Student: The target is the ribonuclease P protein component from the Patescibacteria group: MLKKKQRLSRAEFTNLLKQGRRLHSPYFSLLYMSAAETKCGLVVGKKIAKKATMRNKVRRQIYAIFGENLASLGKIYCVLLTRPNITSLSYLELKTEIEKAIKTIK

The starting binder is a nanobody, numbered sequentially along its chain: QVQLQESGGGLVQAGGSLRLSCAASGSVSSIGPMTWYRQAPGKQREWVATMNAGGSADYASSVEGRFTLSRDNAKNTVYLQMNSLKPEDTAVYYCNLLDLYAEYWGQGTQVTVSS

Co-folded model of the target and the binder:
Amino acid sequence: MLKKKQRLSRAEFTNLLKQGRRLHSPYFSLLYMSAAETKCGLVVGKKIAKKATMRNKVRRQIYAIFGENLASLGKIYCVLLTRPNITSLSYLELKTEIEKAIKTIK
Amino acid sequence: QVQLQESGGGLVQAGGSLRLSCAASGSVSSIGPMTWYRQAPGKQREWVATMNAGGSADYASSVEGRFTLSRDNAKNTVYLQMNSLKPEDTAVYYCNLLDLYAEYWGQGTQVTVSS
Repeated sequence: MLKKKQRLSRAEFTNLLKQGRRLHSPYFSLLYMSAAETKCGLVVGKKIAKKATMRNKVRRQIYAIFGENLASLGKIYCVLLTRPNITSLSYLELKTEIEKAIKTIK
Repeated sequence: QVQLQESGGGLVQAGGSLRLSCAASGSVSSIGPMTWYRQAPGKQREWVATMNAGGSADYASSVEGRFTLSRDNAKNTVYLQMNSLKPEDTAVYYCNLLDLYAEYWGQGTQVTVSS
């Protein structure tokens, strides 16, 4: 579980938006930049699922995966943005894809 | 609300060139990265190139060396110069903009490369 202090503020997200780089996969993209501490954010698109319960499930899964990978992330700000086909992944598949992306942006 | 308008698509022979434009209009107060994706019939939409907000560009390996991004900040427009086009580049090309509040998509522009 990602703690509240490890989540980006609006000001930090605005800075990331202006200065960050974007990594792409078929299931999501990541916006990232070097920082003094580790913080993460998440944008879940409405198009990934009609039901809010499914969107909330995806949100909880991704924040859990981020929480498990804080050491691997290092000193970085990042935001994950979902694509509609992300719901085709099992939790293990989603975890694998996110961990590959984390390894790439280091 | 932000609106994205792609233009510059068309029919071209293999080895030819096209320049795509993506102009952003509307309530464009905070612009993040602008990205080109493409989708061929029956395939997943794939990433092509990203103009990061800071001005750097990143390219998919399949287009690196052939495609070049540039930006006109005064017009809120990103250009994709496509050289040495191949039939495999045939697709609908979509522009994407990430801003603080939302992710925006254009309607797409068709690129057809004949042999």

Tutor: All structures and binding effects here are computed predictions, with no experimental measurements behind them.

Student: The binder's A53, in CDR2, rests against target K18. Does A to G at position 53 cost us any binding?

Tutor: No, it gains predicted binding and becomes the baseline. G53 only grazes target L17 and K18. Losing the methyl group may help the loop settle against the end of that helix.

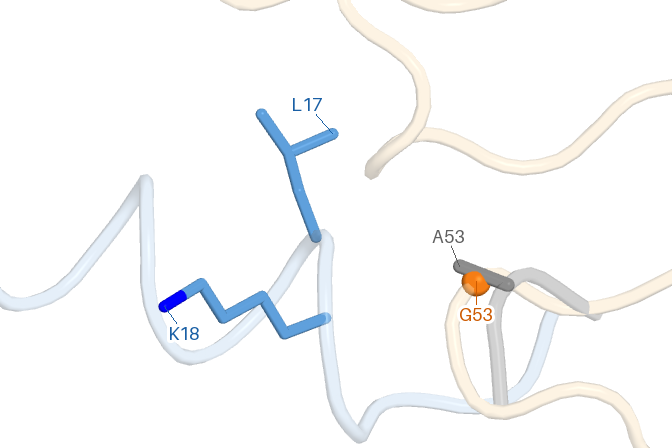
A to G at position 53, with the old residue gray, the new one orange, and target L17 and K18 blue. Here and below, any dashes link polar atoms that lie close in one sampled model; only those that persist from model to model count as bonds in the text.

Student: In CDR1, P33 lies against target R22, while Y101 in CDR3 touches and hydrogen-bonds to target R10. Should P to A at position 33 with Y to N at position 101 bind worse?

Tutor: No, it is predicted to bind better, so both substitutions stay. A33 just brushes target L17, and N101 target R10. Binder I31, Y37 and Q44 gain packing on target T14, H24 and P26 respectively, though binder T50 loses its hydrogen bond to H24. Smaller residues may let the nanobody reseat, but neither earns separate credit.

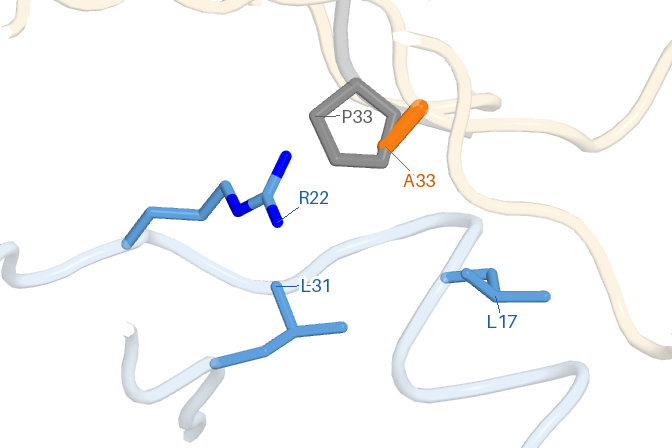
P to A at position 33, near target L17, R22 and L31.

Student: T50 in CDR2 touches target R22. What happens with T to M at position 50?

Tutor: Predicted binding goes down, so T50 stays. Methionine reaches target R21 as well as R22, but binder Q44 loses contact with target P26. The longer chain may nudge the framework away.

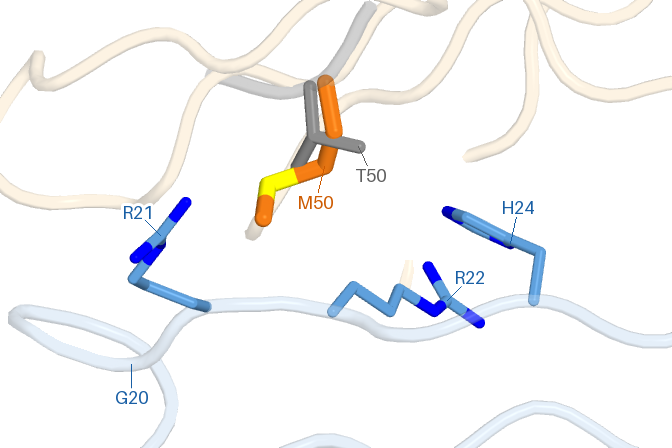
T to M at position 50, near target R21, R22 and H24.

Student: L98 in CDR3 nestles against target L17 and L81. Is L to Y at position 98 an improvement?

Tutor: No, it is a large predicted step backward, with no reliable binding pose. This hydrophobic patch probably lacks room for a ring with a polar tip.

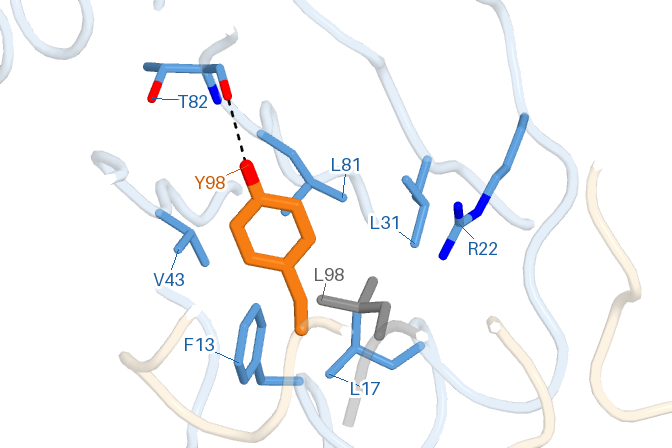
L to Y at position 98, near target F13, L17 and L81.

Student: T35 in CDR1 hydrogen-bonds to target R22, and L100 in CDR3 covers target R10, F13, T14 and L17. Does T to F at position 35 with L to T at position 100 cost us anything?

Tutor: Yes, much of the predicted binding is lost, and the pose is uncertain. Phenylalanine cannot make that hydrogen bond and threonine offers less hydrophobic surface, so either could be responsible.

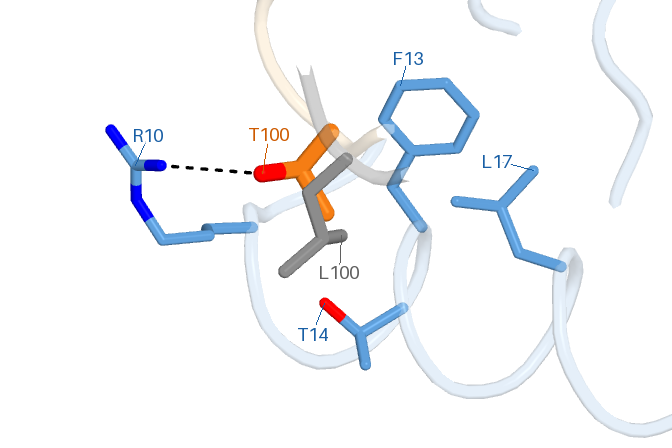
L to T at position 100, near target R10, F13, T14 and L17.

Student: D99 in CDR3 only skims target F13 and L17. Should D to Y at position 99 bind worse than the baseline?

Tutor: Yes, it is predicted to be far worse, with no dependable pose. The ring may disturb the loop, though such light contacts don't explain the drop.

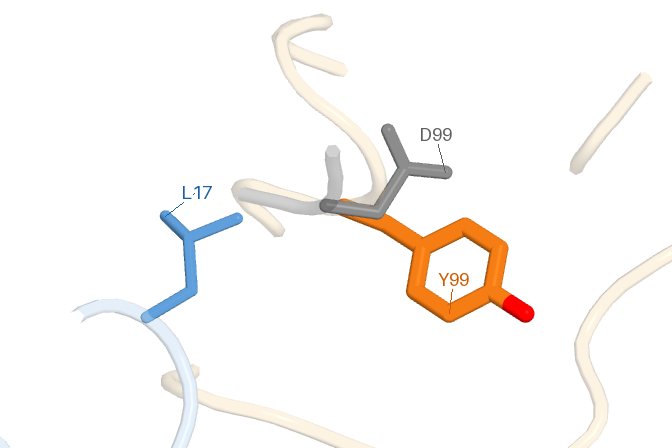
D to Y at position 99, near target L17.

Student: I31 in CDR1 touches target T14, and binder G53 now shares a backbone hydrogen bond with target L17. What happens with I to V at position 31 plus G to E at position 53?

Tutor: Predicted binding falls sharply, and the mutant cannot be placed reliably. Glutamate may crowd the close backbone approach, but valine's part is not isolated.

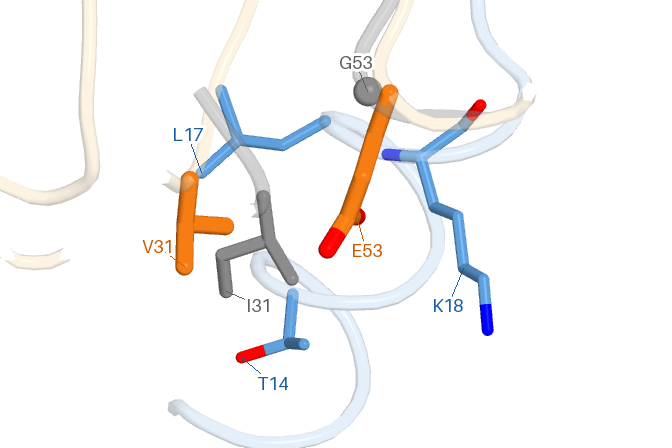
I to V at position 31 and G to E at position 53, overlaid on the earlier pose near target T14, L17 and K18.

Student: Binder L98 contacts target L17 and L81, while binder L100 lies along the helix from target R10 to L17. Is L to V at both positions 98 and 100 an improvement?

Tutor: Yes, a predicted improvement, and the new baseline. V98 keeps both partners and V100 retains target R10 and F13, although binder I31 leaves target T14. Compact hydrophobic side chains may fit this surface more easily.

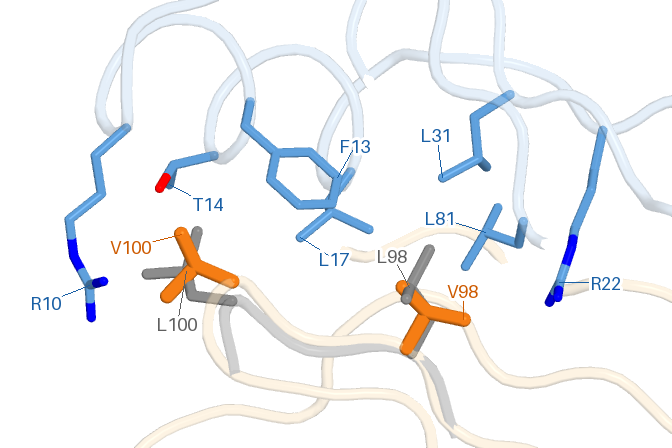
L to V at positions 98 and 100, near target R10, F13, L17 and L81.

Student: In CDR2, N52 hydrogen-bonds to the backbone of target K18, Q19 and G20, and G54 bonds backbone to backbone with K18. Does N to M at position 52 with G to Q at position 54 cost us binding?

Tutor: Yes, the computed loss is large, leaving no trustworthy pose. Methionine cannot replace the amide's hydrogen bonds, and glutamine may strain the turn.

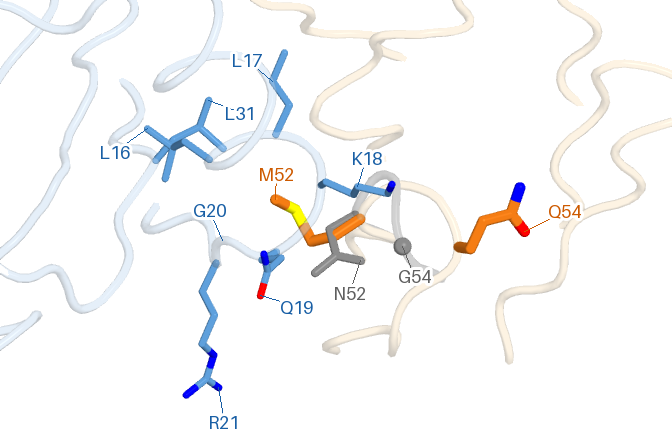
N to M at position 52 and G to Q at position 54, overlaid on the earlier pose near target K18, Q19 and G20.

Student: Given that backbone bond to target K18, should G to T at position 54 alone bind worse?

Tutor: Yes, far worse in the prediction, again without a settled pose. The turn probably needs glycine's small size or backbone freedom.

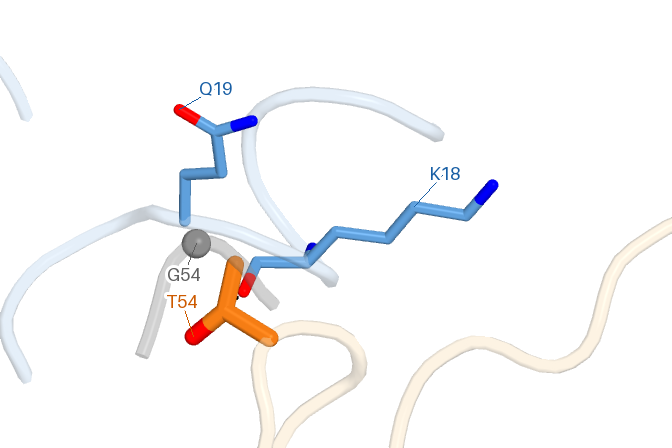
G to T at position 54, near target K18 and Q19.

Student: Binder G54 bonds to target K18, and binder V98 meets target L17 and L81. What happens with G to Y at position 54 plus V to R at position 98?

Tutor: Expected binding drops steeply, and no clear pose emerges. Losing the glycine could suffice, and placing a charge among leucines may add to the cost.

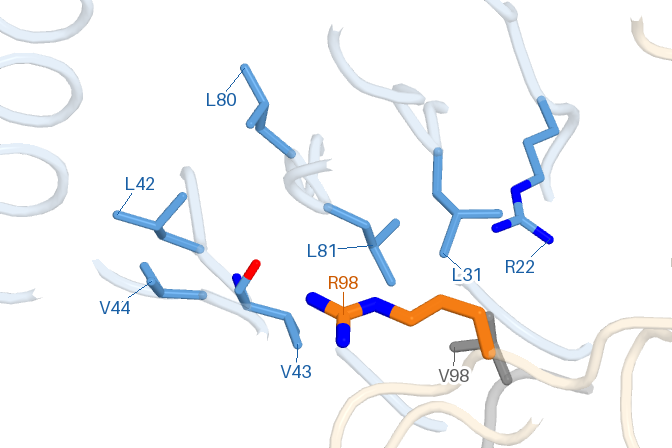
V to R at position 98, overlaid on the earlier pose near target L31, V43 and L81.

Student: S56 in CDR2 has no consistent target contact. Is S to R at position 56 an improvement?

Tutor: Yes, a predicted improvement, which joins the baseline. R56 lies against target R21. Both are positive, so contact between the long side chains presumably outweighs their repulsion.

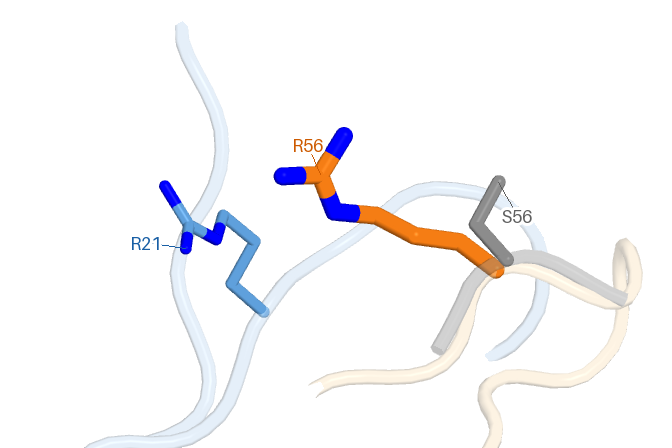
S to R at position 56, near target R21.

Student: In CDR3, N96 hydrogen-bonds to target R22, and N101 now does so to target R10. Does N to K at position 96 with N to E at position 101 cost us anything?

Tutor: Yes, a great deal of predicted binding, and the placement becomes unreliable. Lysine may be repelled by target R22, though glutamate could also contribute.

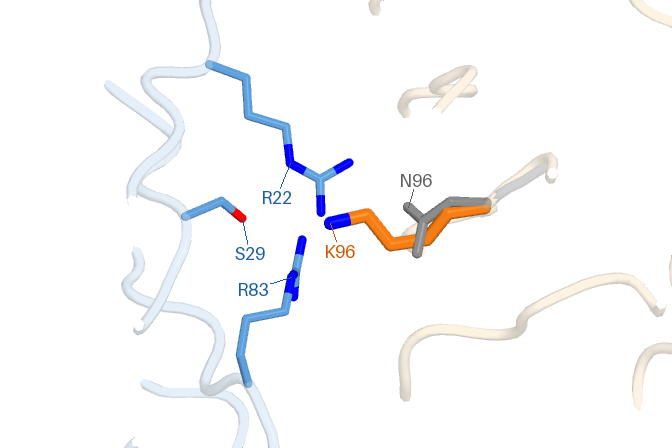
N to K at position 96, overlaid on the earlier pose near target R22, S29 and R83.

Student: Binder I31 now lacks a steady partner, and binder D99 grazes target F13 and L17. Should I to H at position 31 with D to I at position 99 bind worse?

Tutor: No, it is expected to bind better, and both are carried forward. H31 meets target T14 and K18, while I99 still hardly touches anything. Binder V98 and N101 gain contact with target F13, though N101 loses its bond to target R10. Together, the substitutions may cover the helix better.

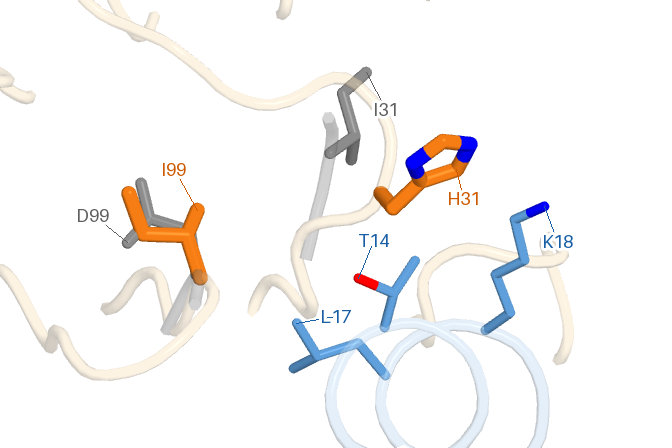
I to H at position 31 and D to I at position 99, near target T14, L17 and K18.

Student: Binder G53 has its backbone bond to target L17. What happens with G to Y at position 53?

Tutor: Modelled binding goes down, so glycine stays. Tyrosine keeps the bond and touches target T14, L17 and K18. However, binder H31 leaves K18, binder W47 loses its hydrogen bond to target H24, and binder E103 its salt bridge to target R83. Bulk here seems to displace contacts elsewhere.

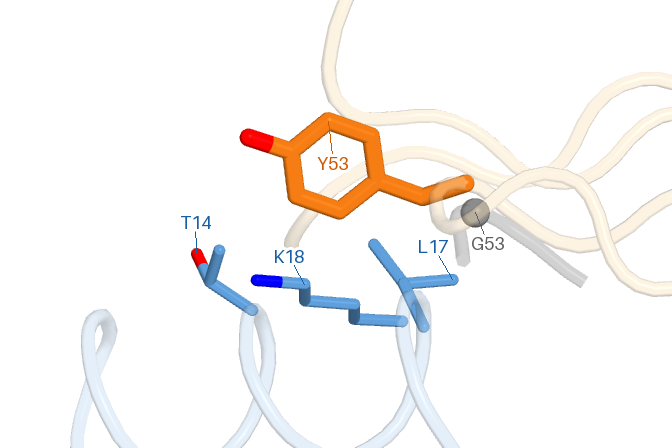
G to Y at position 53, near target T14, L17 and K18.

Student: Binder T35 hydrogen-bonds to target R22. Binder R56, beside target R21, now also bonds to the backbone of target Q19 and G20. Is T to Y at position 35 with R to K at position 56 an improvement?

Tutor: No, it is a major predicted setback. Y35 keeps the bond and presses on target R22, H24 and L81, but K56 has no steady contact. Despite new contacts with target R83 and V43, binder Y37 and W47 lose their hydrogen bonds to target H24. The ring may shift the framework, while lysine may be unable to mimic arginine's bonding.

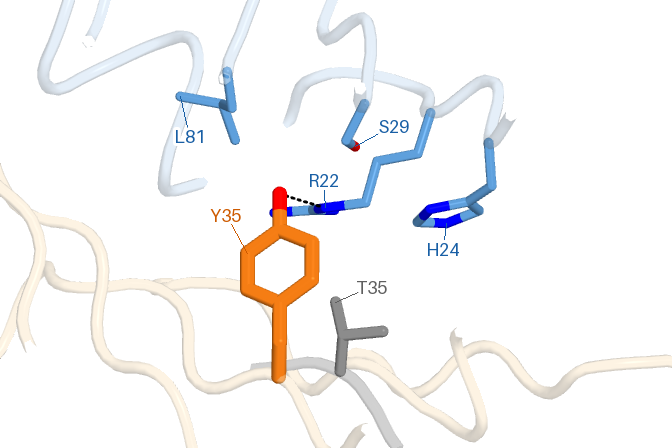
T to Y at position 35, near target R22, H24 and L81.

Student: In CDR3, I99 brushes target F13 and L17, while E103 touches target L81 and forms salt bridges with target R22 and R83. Does I to V at position 99 with E to R at position 103 cost us binding?

Tutor: Yes, the predicted loss is severe, with no convincing pose. Reversing the charge beside two arginines is the likelier cause, although it is not isolated.

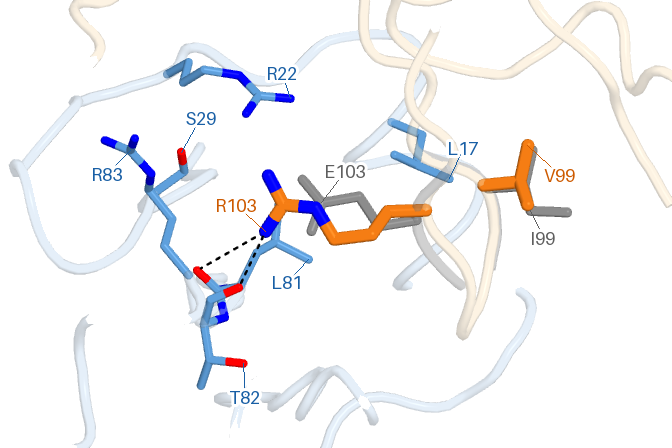
I to V at position 99 and E to R at position 103, near target L17, R22, L81 and R83.

Student: Which design is best overall?

Tutor: The baseline carrying H31, A33, G53, R56, V98, I99, V100 and N101 is predicted to bind far better than the start, with a confidently modelled interface: QVQLQESGGGLVQAGGSLRLSCAASGSVSSHGAMTWYRQAPGKQREWVATMNGGGRADYASSVEGRFTLSRDNAKNTVYLQMNSLKPEDTAVYYCNLVIVNAEYWGQGTQVTVSS

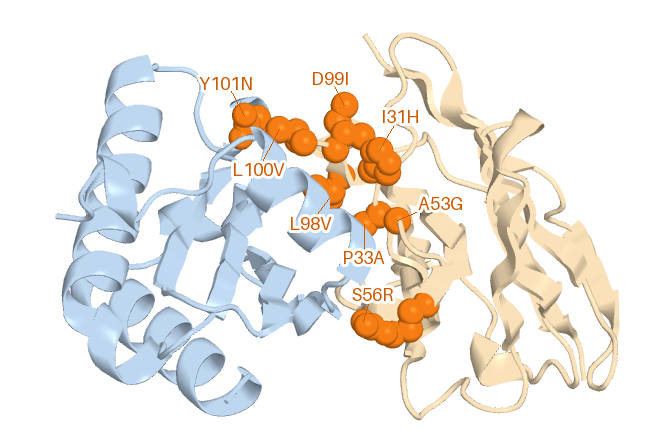
The final complex, with the target pale blue, the binder pale orange and the substituted side chains as orange spheres.

Student: What does this target want from a binder?

Tutor: The predictions favor a CDR2 that hugs the target backbone from L17 to G20, using the binder's N52 amide, glycines at 53 and 54, and arginine at 56. Nearby, binder D58 pairs with target R21.

They also favor compact hydrophobic residues at binder positions 98 and 100, over the patch around target F13, L17 and L81, with binder H31 along the helix. Those gains come from paired substitutions, so individual credit is uncertain.

Target R22, H24 and R83 take polar partners. Binder T35 and N96 hydrogen-bond to R22, framework Y37 and W47 hold H24, and the binder's acidic E103 bridges both arginines.

The predictions argue against extra bulk at binder positions 50, 53 and 54, and against tyrosine at 98 or 99. Judging only from double mutants, they also discourage aromatic rings at 35 and positive charge at 96, 98 or 103. A larger side chain that adds local contacts can still lose more across the rest of the interface.